# Minibinder mutations against a polymerase beta domain protein

An aspartate on one of the target's strands met three positively charged side chains of the starting binder at once. The target was the Polymerase beta domain protein region protein from the Microgenomates group, and the binder was an 86-residue helical minibinder.

Target sequence: MQTTDAILSTIRAHSSQLQACGVSRIGVFGSASRGDMSPTSDVDVLIDFQEGKKTYKNFISTTHTLEQALQLPVDAVTAGSISPYIKPYIEKDIRYVQI

Starting binder: MKRKIKRQIRRILRAIEKDYPENKGGDEDDEENAEKFFELQDKLKSSVFFSPNYKEEIKKYLKEEKKFKISKRTKKLFKKLKKLVQ

Here is the predicted structure of the unmutated complex.
Amino acid sequence: MQTTDAILSTIRAHSSQLQACGVSRIGVFGSASRGDMSPTSDVDVLIDFQEGKKTYKNFISTTHTLEQALQLPVDAVTAGSISPYIKPYIEKDIRYVQI
Amino acid sequence: MKRKIKRQIRRILRAIEKDYPENKGGDEDDEENAEKFFELQDKLKSSVFFSPNYKEEIKKYLKEEKKFKISKRTKKLFKKLKKLVQ
Repeated sequence: MQTTDAILSTIRAHSSQLQACGVSRIGVFGSASRGDMSPTSDVDVLIDFQEGKKTYKNFISTTHTLEQALQLPVDAVTAGSISPYIKPYIEKDIRYVQI
Repeated sequence: MKRKIKRQIRRILRAIEKDYPENKGGDEDDEENAEKFFELQDKLKSSVFFSPNYKEEIKKYLKEEKKFKISKRTKKLFKKLKKLVQ
């Protein structure tokens, strides 16, 4: 079972591959950010794409890259899907990795 | 219950990947449908993560499913999601 810091380090180590997918930033939230993961936990991520790079193909490539790197299932959303009223609540828990 | 719904949405995404493979050349309608599905799944997942009324929001968004050209298996997975949010 991976710690929060191990998850963030793994994502950072794959930054070149993620950048090739059009990613500018990955946010980790949920149980992975709080450090209370179980062996059956998914990694919840927020994907920020570079301008003009938010596409189906790039989203799929990003989630596959993350799943291969982490060896855990990944549940992903993009920043544009999040209501401005919700954003402050997720930013309390979210841990970012710049790509 | 939220975990089951998240997992069902991920299964649907995986099935759509087979309906619209990223490396397979498709016609323009296939690419447009894949982008519409990407937007739909993003809204579905965001509702589960962040909305107190996520079941009702998901029901509303699922009205768009029947507009997509998808396999029988993927339709079956959408039906299971509809049951989970009732």

That aspartate, Asp75, paired with binder Lys6 and Arg10 from helix 1 and Lys45 from helix 2. Each round mutated the parent sequence, meaning the best binder so far. All structures and effects on binding were computed, not measured, and reflect a prediction model's assessment of the interface.

## Round 1

With E22D and F50H, predicted affinity was far lower. Binder Phe50 had nestled among target Phe29, Ile82, Ile86 and Ile90, a greasy patch probably ill suited to polar histidine. Shortening binder Glu22 also risked its hydrogen bond to target Ser61. The variant could not be placed reliably.

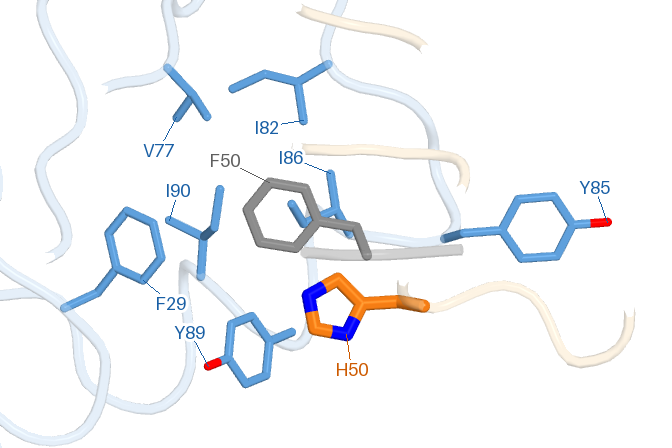
F50H near target Phe29, Ile82, Ile86 and Ile90, with the old side chain gray, the new one orange and target residues blue. In every panel, a dashed line is a polar contact in that particular model; the description keeps to bonds found in a majority of the models.

## Round 2

I16L, Y20K and F49H were predicted to be harmful, and the binding geometry became uncertain. Binder Ile16 had only grazed target Tyr56, while binder Tyr20 bonded to it through backbone. Binder Phe49 had covered target Phe29, Asp44, Asp75 and Val77, making its replacement a plausible cause.

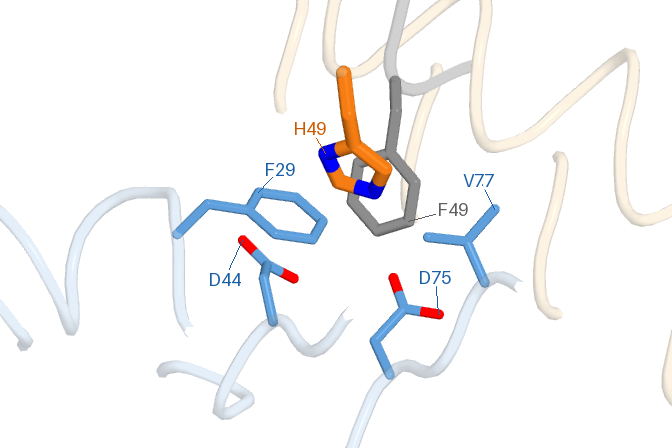
F49H beside target Phe29, Asp44, Asp75 and Val77.

## Round 3

E35H with F50I lowered predicted affinity sharply, leaving no dependable model of the complex. Binder Glu35 had rested on target Thr55 and Tyr56 and hydrogen-bonded to the latter's backbone. Histidine may have missed that bond, and isoleucine, though hydrophobic, lacked the flat ring of binder Phe50.

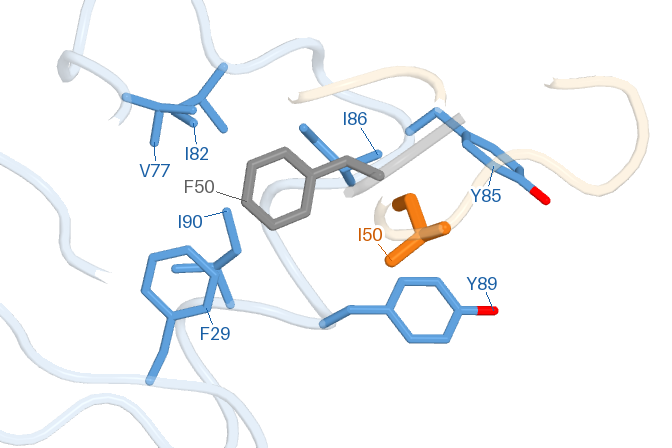
F50I among target Phe29, Ile82, Ile86 and Ile90.

## Round 4

Predicted affinity was lower after E17D and E35Q. The shorter binder Asp17 left target Ile60 and His64 for Tyr56. Binder Gln35 kept the backbone hydrogen bond but lost its packing, as did binder Lys45, suggesting a looser fit.

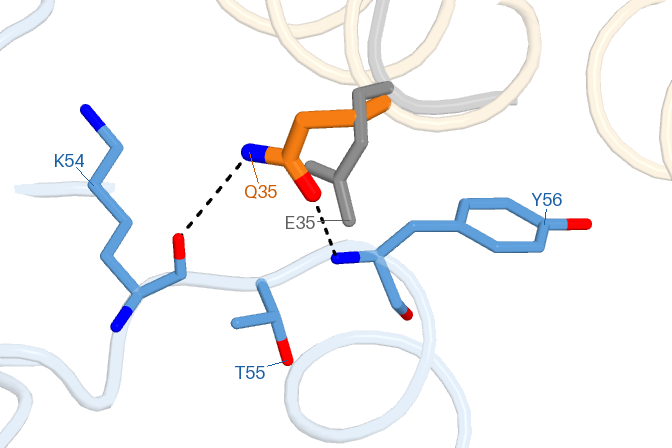
E35Q beside target Lys54, Thr55 and Tyr56.

## Round 5

The pair R14K and E22F was predicted to be harmful. Binder Phe22 lay against target Tyr56, Lys57 and Ile60, but Lys14 did not keep arginine's salt bridge to target Glu67. Binder Lys6 and Arg7 each lost a polar contact too, and the added packing apparently did not compensate.

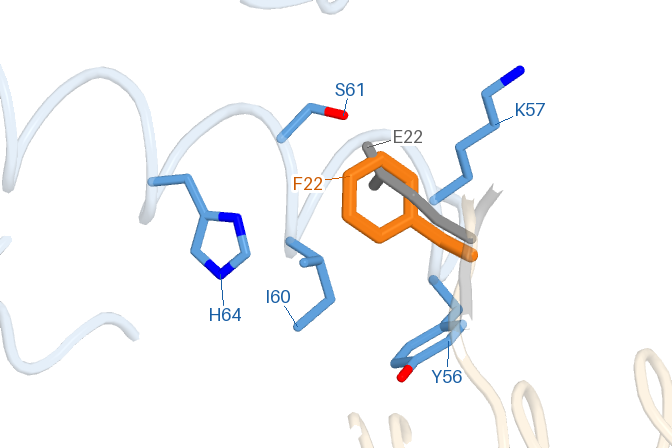
E22F near target Tyr56, Lys57, Ile60 and Ser61.

## Round 6

K6E, K45I and S46G gave much lower predicted affinity. No trustworthy arrangement emerged, but the mutations removed two partners of target Asp75 and introduced a negative charge likely to repel it. Glycine may also have weakened binder helix 2 beside target Ser81.

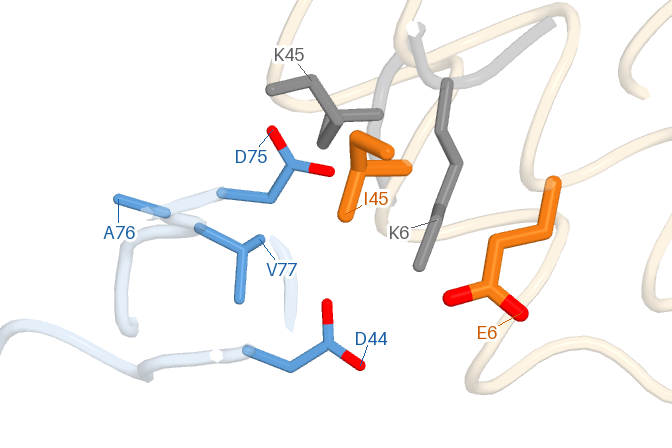
K45I and K6E around target Asp44, Asp75 and Val77.

## Round 7

Together, F38Q and K45I were predicted to be very harmful, with the binder's placement unresolved. Binder Phe38 had spanned target Lys54, Thr55, Tyr56, Phe59 and Thr78, a surface glutamine probably covered poorly. Isoleucine also could not supply the salt bridge to target Asp75.

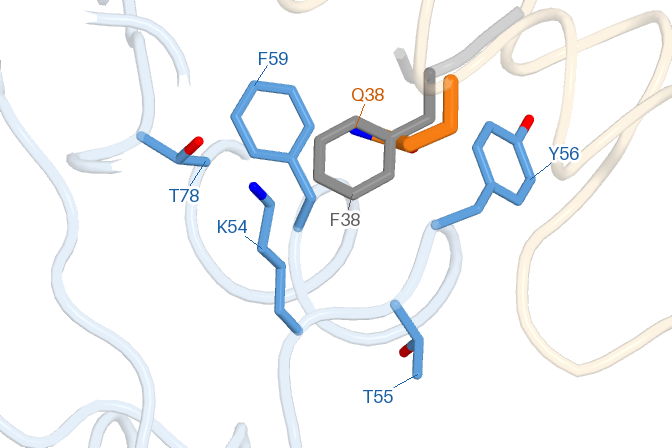
F38Q, overlaid on the parent's pose, near target Tyr56, Phe59 and Thr78.

## Round 8

Predicted affinity fell steeply with K6H, Q41I and F50Y. Mostly neutral histidine was an unlikely substitute for lysine beside target Asp44 and Asp75, and tyrosine brought a hydroxyl to the hydrophobic patch. Without a reliable complex, the effect of binder Ile41 near target Phe59 stayed unclear.

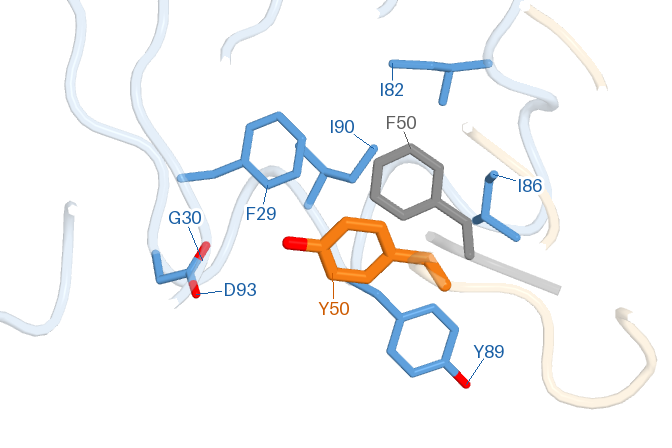
F50Y among target Phe29, Ile82, Ile90 and Asp93.

## Round 9

E22M, D42L and F50W were predicted to be strongly harmful, and the new contacts could not be established. The mutations removed side chains that had hydrogen-bonded to target Ser61, Thr78 and Ser81, while tryptophan may have been too bulky for the space binder Phe50 occupied.

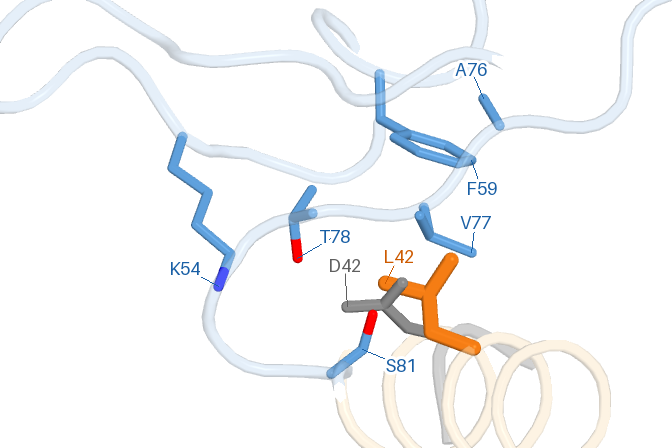
D42L near target Phe59, Val77, Thr78 and Ser81.

## Round 10

K6Q plus F50V left predicted affinity far lower and the docking uncertain. Glutamine offered no charge to target Asp44 and Asp75, and valine was probably too short to fill the patch around target Phe29.

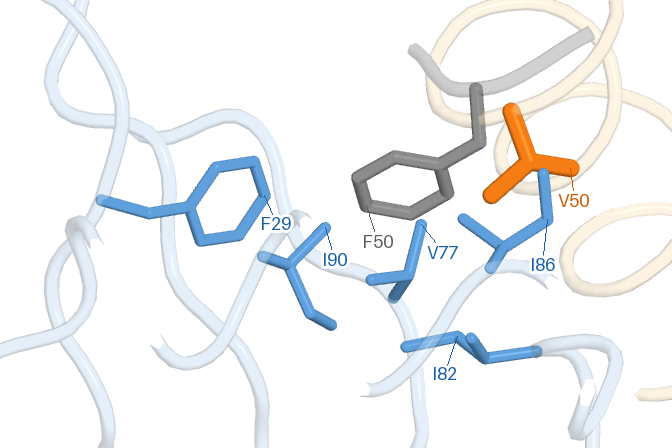
F50V, superimposed on the parent's pose, among target Phe29, Ile82, Ile86 and Ile90.

## Round 11

A large drop in predicted affinity followed Y20F and E35R, with no clear binding mode. Phenylalanine could in principle have kept the backbone bond made by binder Tyr20. Arginine was the likelier problem, since its side chain could not accept a hydrogen bond from the target Tyr56 backbone as glutamate could.

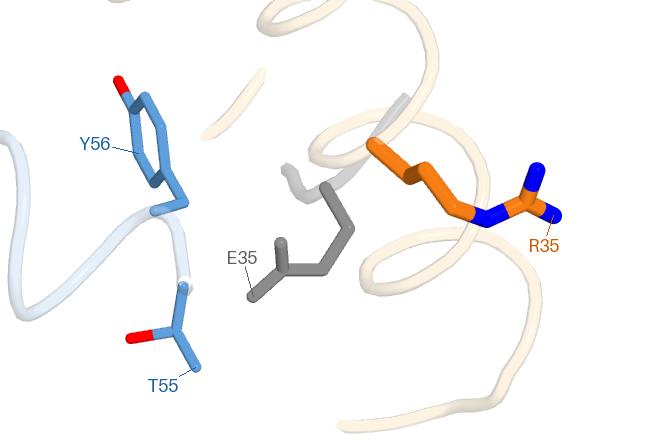
E35R beside target Thr55 and Tyr56.

## Round 12

The combination A34M, D42N and F49L was predicted to be very harmful. Methionine may have crowded target Tyr56, where binder Ala34 had sat. The other mutations altered side chains facing target Thr78 and Phe29, and the modelled complex was too uncertain to separate these effects.

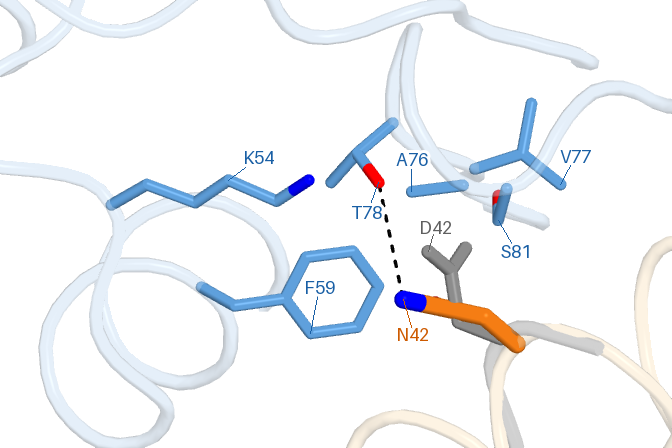
D42N near target Lys54, Thr78 and Ser81.

## Round 13

With I16V and Q41Y, predicted affinity was far higher, and both entered the parent sequence. Binder Tyr41 kept contact with target Phe59 and added a hydrogen bond to the backbone of target Ala76. Binder Val16 still only brushed target Tyr56, so tyrosine was the likelier contributor, although it was never tested alone.

Elsewhere, binder Arg7 gained a salt bridge to target Asp42, and binder Arg14 a hydrogen bond to target Thr63. Some contacts from binder Glu22, Asp42 and Lys45 lapsed.

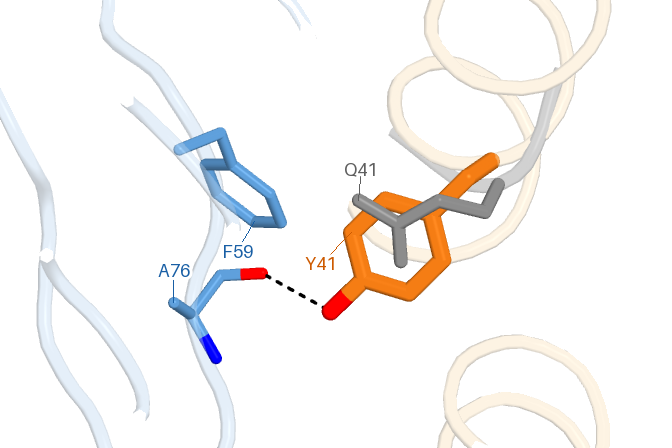
Q41Y beside target Phe59 and Ala76.

## Round 14

E17Q, F38Y and Y41M were predicted to be very harmful to the new parent sequence. Binder Met41 made no lasting contact, Gln17 lost the hydrogen bond to target His64, and Tyr38 shifted from target Lys54, Thr55 and Thr78 toward Ile60. Any of these losses could have contributed.

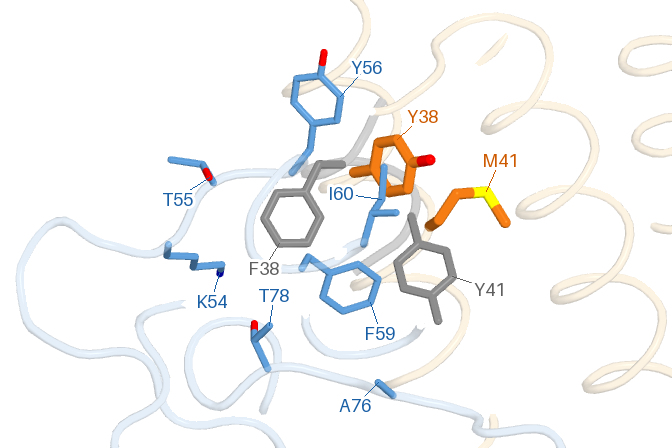
F38Y and Y41M near target Tyr56, Phe59, Ile60 and Ala76.

## Round 15

E22K, D42L and K45M were predicted to be helpful, and all three were carried forward. Binder Leu42 traded polar bonds with target Lys54 and Thr78 for packing against Phe59, Val77 and Thr78. Binder Met45 lay along target Asp75 and Val77 without the old salt bridge, while binder Lys22 stayed peripheral.

This stretch seemed to suit nonpolar cover, perhaps because binder Lys6 and Arg10 still balanced target Asp75. In hindsight, D42L probably fared poorly in round 9 because of its companions or the different parent sequence.

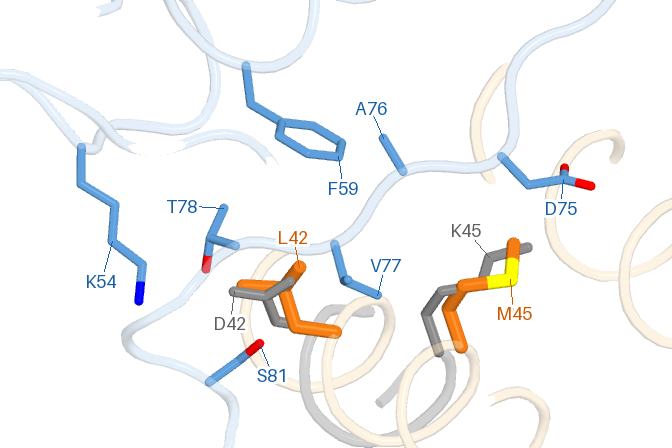
D42L and K45M against target Phe59, Asp75, Val77 and Thr78.

## Round 16

D29E and F49L were predicted to be harmless but offered no clear gain, so the parent sequence stood. Binder position 29 had no stable target contact either way. Binder Leu49 kept target Phe29 and Val77 while leaving Asp44 and Asp75. The hydrophobic contacts may have been the important ones, or new contacts elsewhere, such as binder Arg10 with target Pro73, may have compensated.

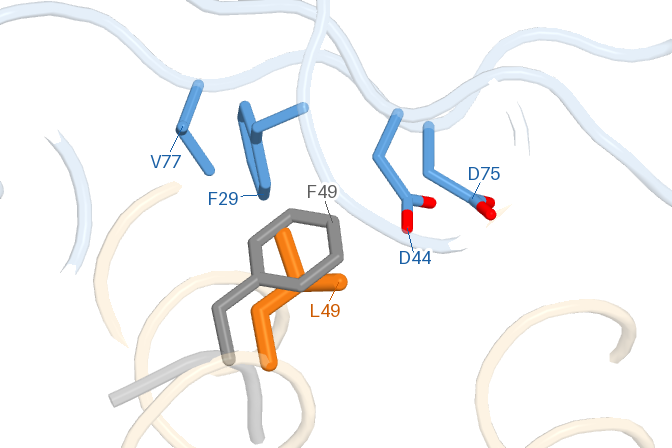
F49L beside target Phe29, Asp44, Asp75 and Val77.

## Round 17

After L13R and A34G, predicted affinity was much lower. Binder Arg13 reached target Thr63, Glu67 and the Val74 backbone but abandoned Phe59 and Ile60, and neighbouring binder Arg14 lost its bonds to target Thr63 and His64. Binder Gly34 hardly reached target Tyr56. The new polar contacts apparently did not repay these losses.

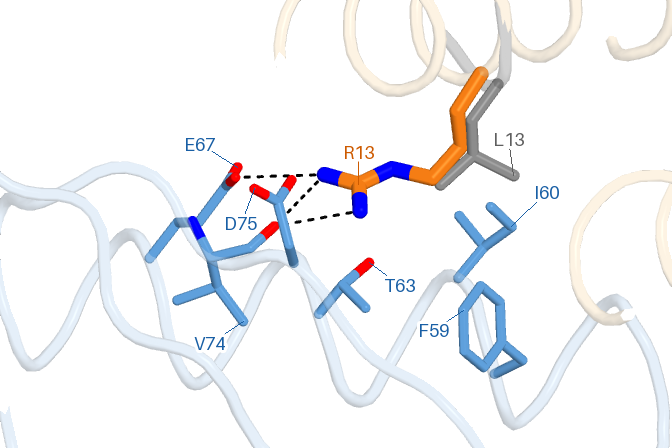
L13R near target Phe59, Ile60, Thr63, Glu67 and Val74.

## The resulting design

The best design came from round 15 and carried I16V, E22K, Q41Y, D42L and K45M. Its interface was confidently modelled, and its predicted affinity was far higher than at the start.

Final binder: MKRKIKRQIRRILRAVEKDYPKNKGGDEDDEENAEKFFELYLKLMSSVFFSPNYKEEIKKYLKEEKKFKISKRTKKLFKKLKKLVQ

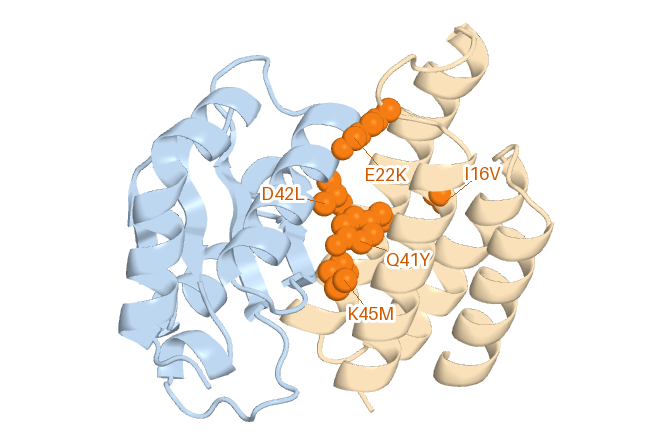
The final complex, with the target pale blue, the binder pale orange and side chains differing from the start as orange spheres.

## What this target wanted

On binder helix 1, the predictions favored positive Lys6, Arg7 and Arg10 facing the acidic cluster of target Asp42, Asp44 and Asp75. Further along, they favored hydrophobic Leu13 against target Phe59 and Ile60, with long, charged Arg14 and Glu17 reaching target Glu67 and His64 respectively.

On binder helix 2, they favored small Ala34, hydrogen-bonding Glu35 and aromatic Phe38 around target Tyr56, and Tyr41 linking target Phe59 to the Ala76 backbone. Nonpolar binder Leu42 and Met45 covered target Val77. Binder position 49 accepted phenylalanine or leucine, while Phe50 filled the patch of target Phe29, Ile82, Ile86 and Ile90.

The predictions argued against replacing binder Phe50, removing the charge of Lys6, resizing Ala34, substituting Glu35, or putting polar side chains at binder positions 13 and 38. Because mutations always came in groups, each of these preferences remained an inference.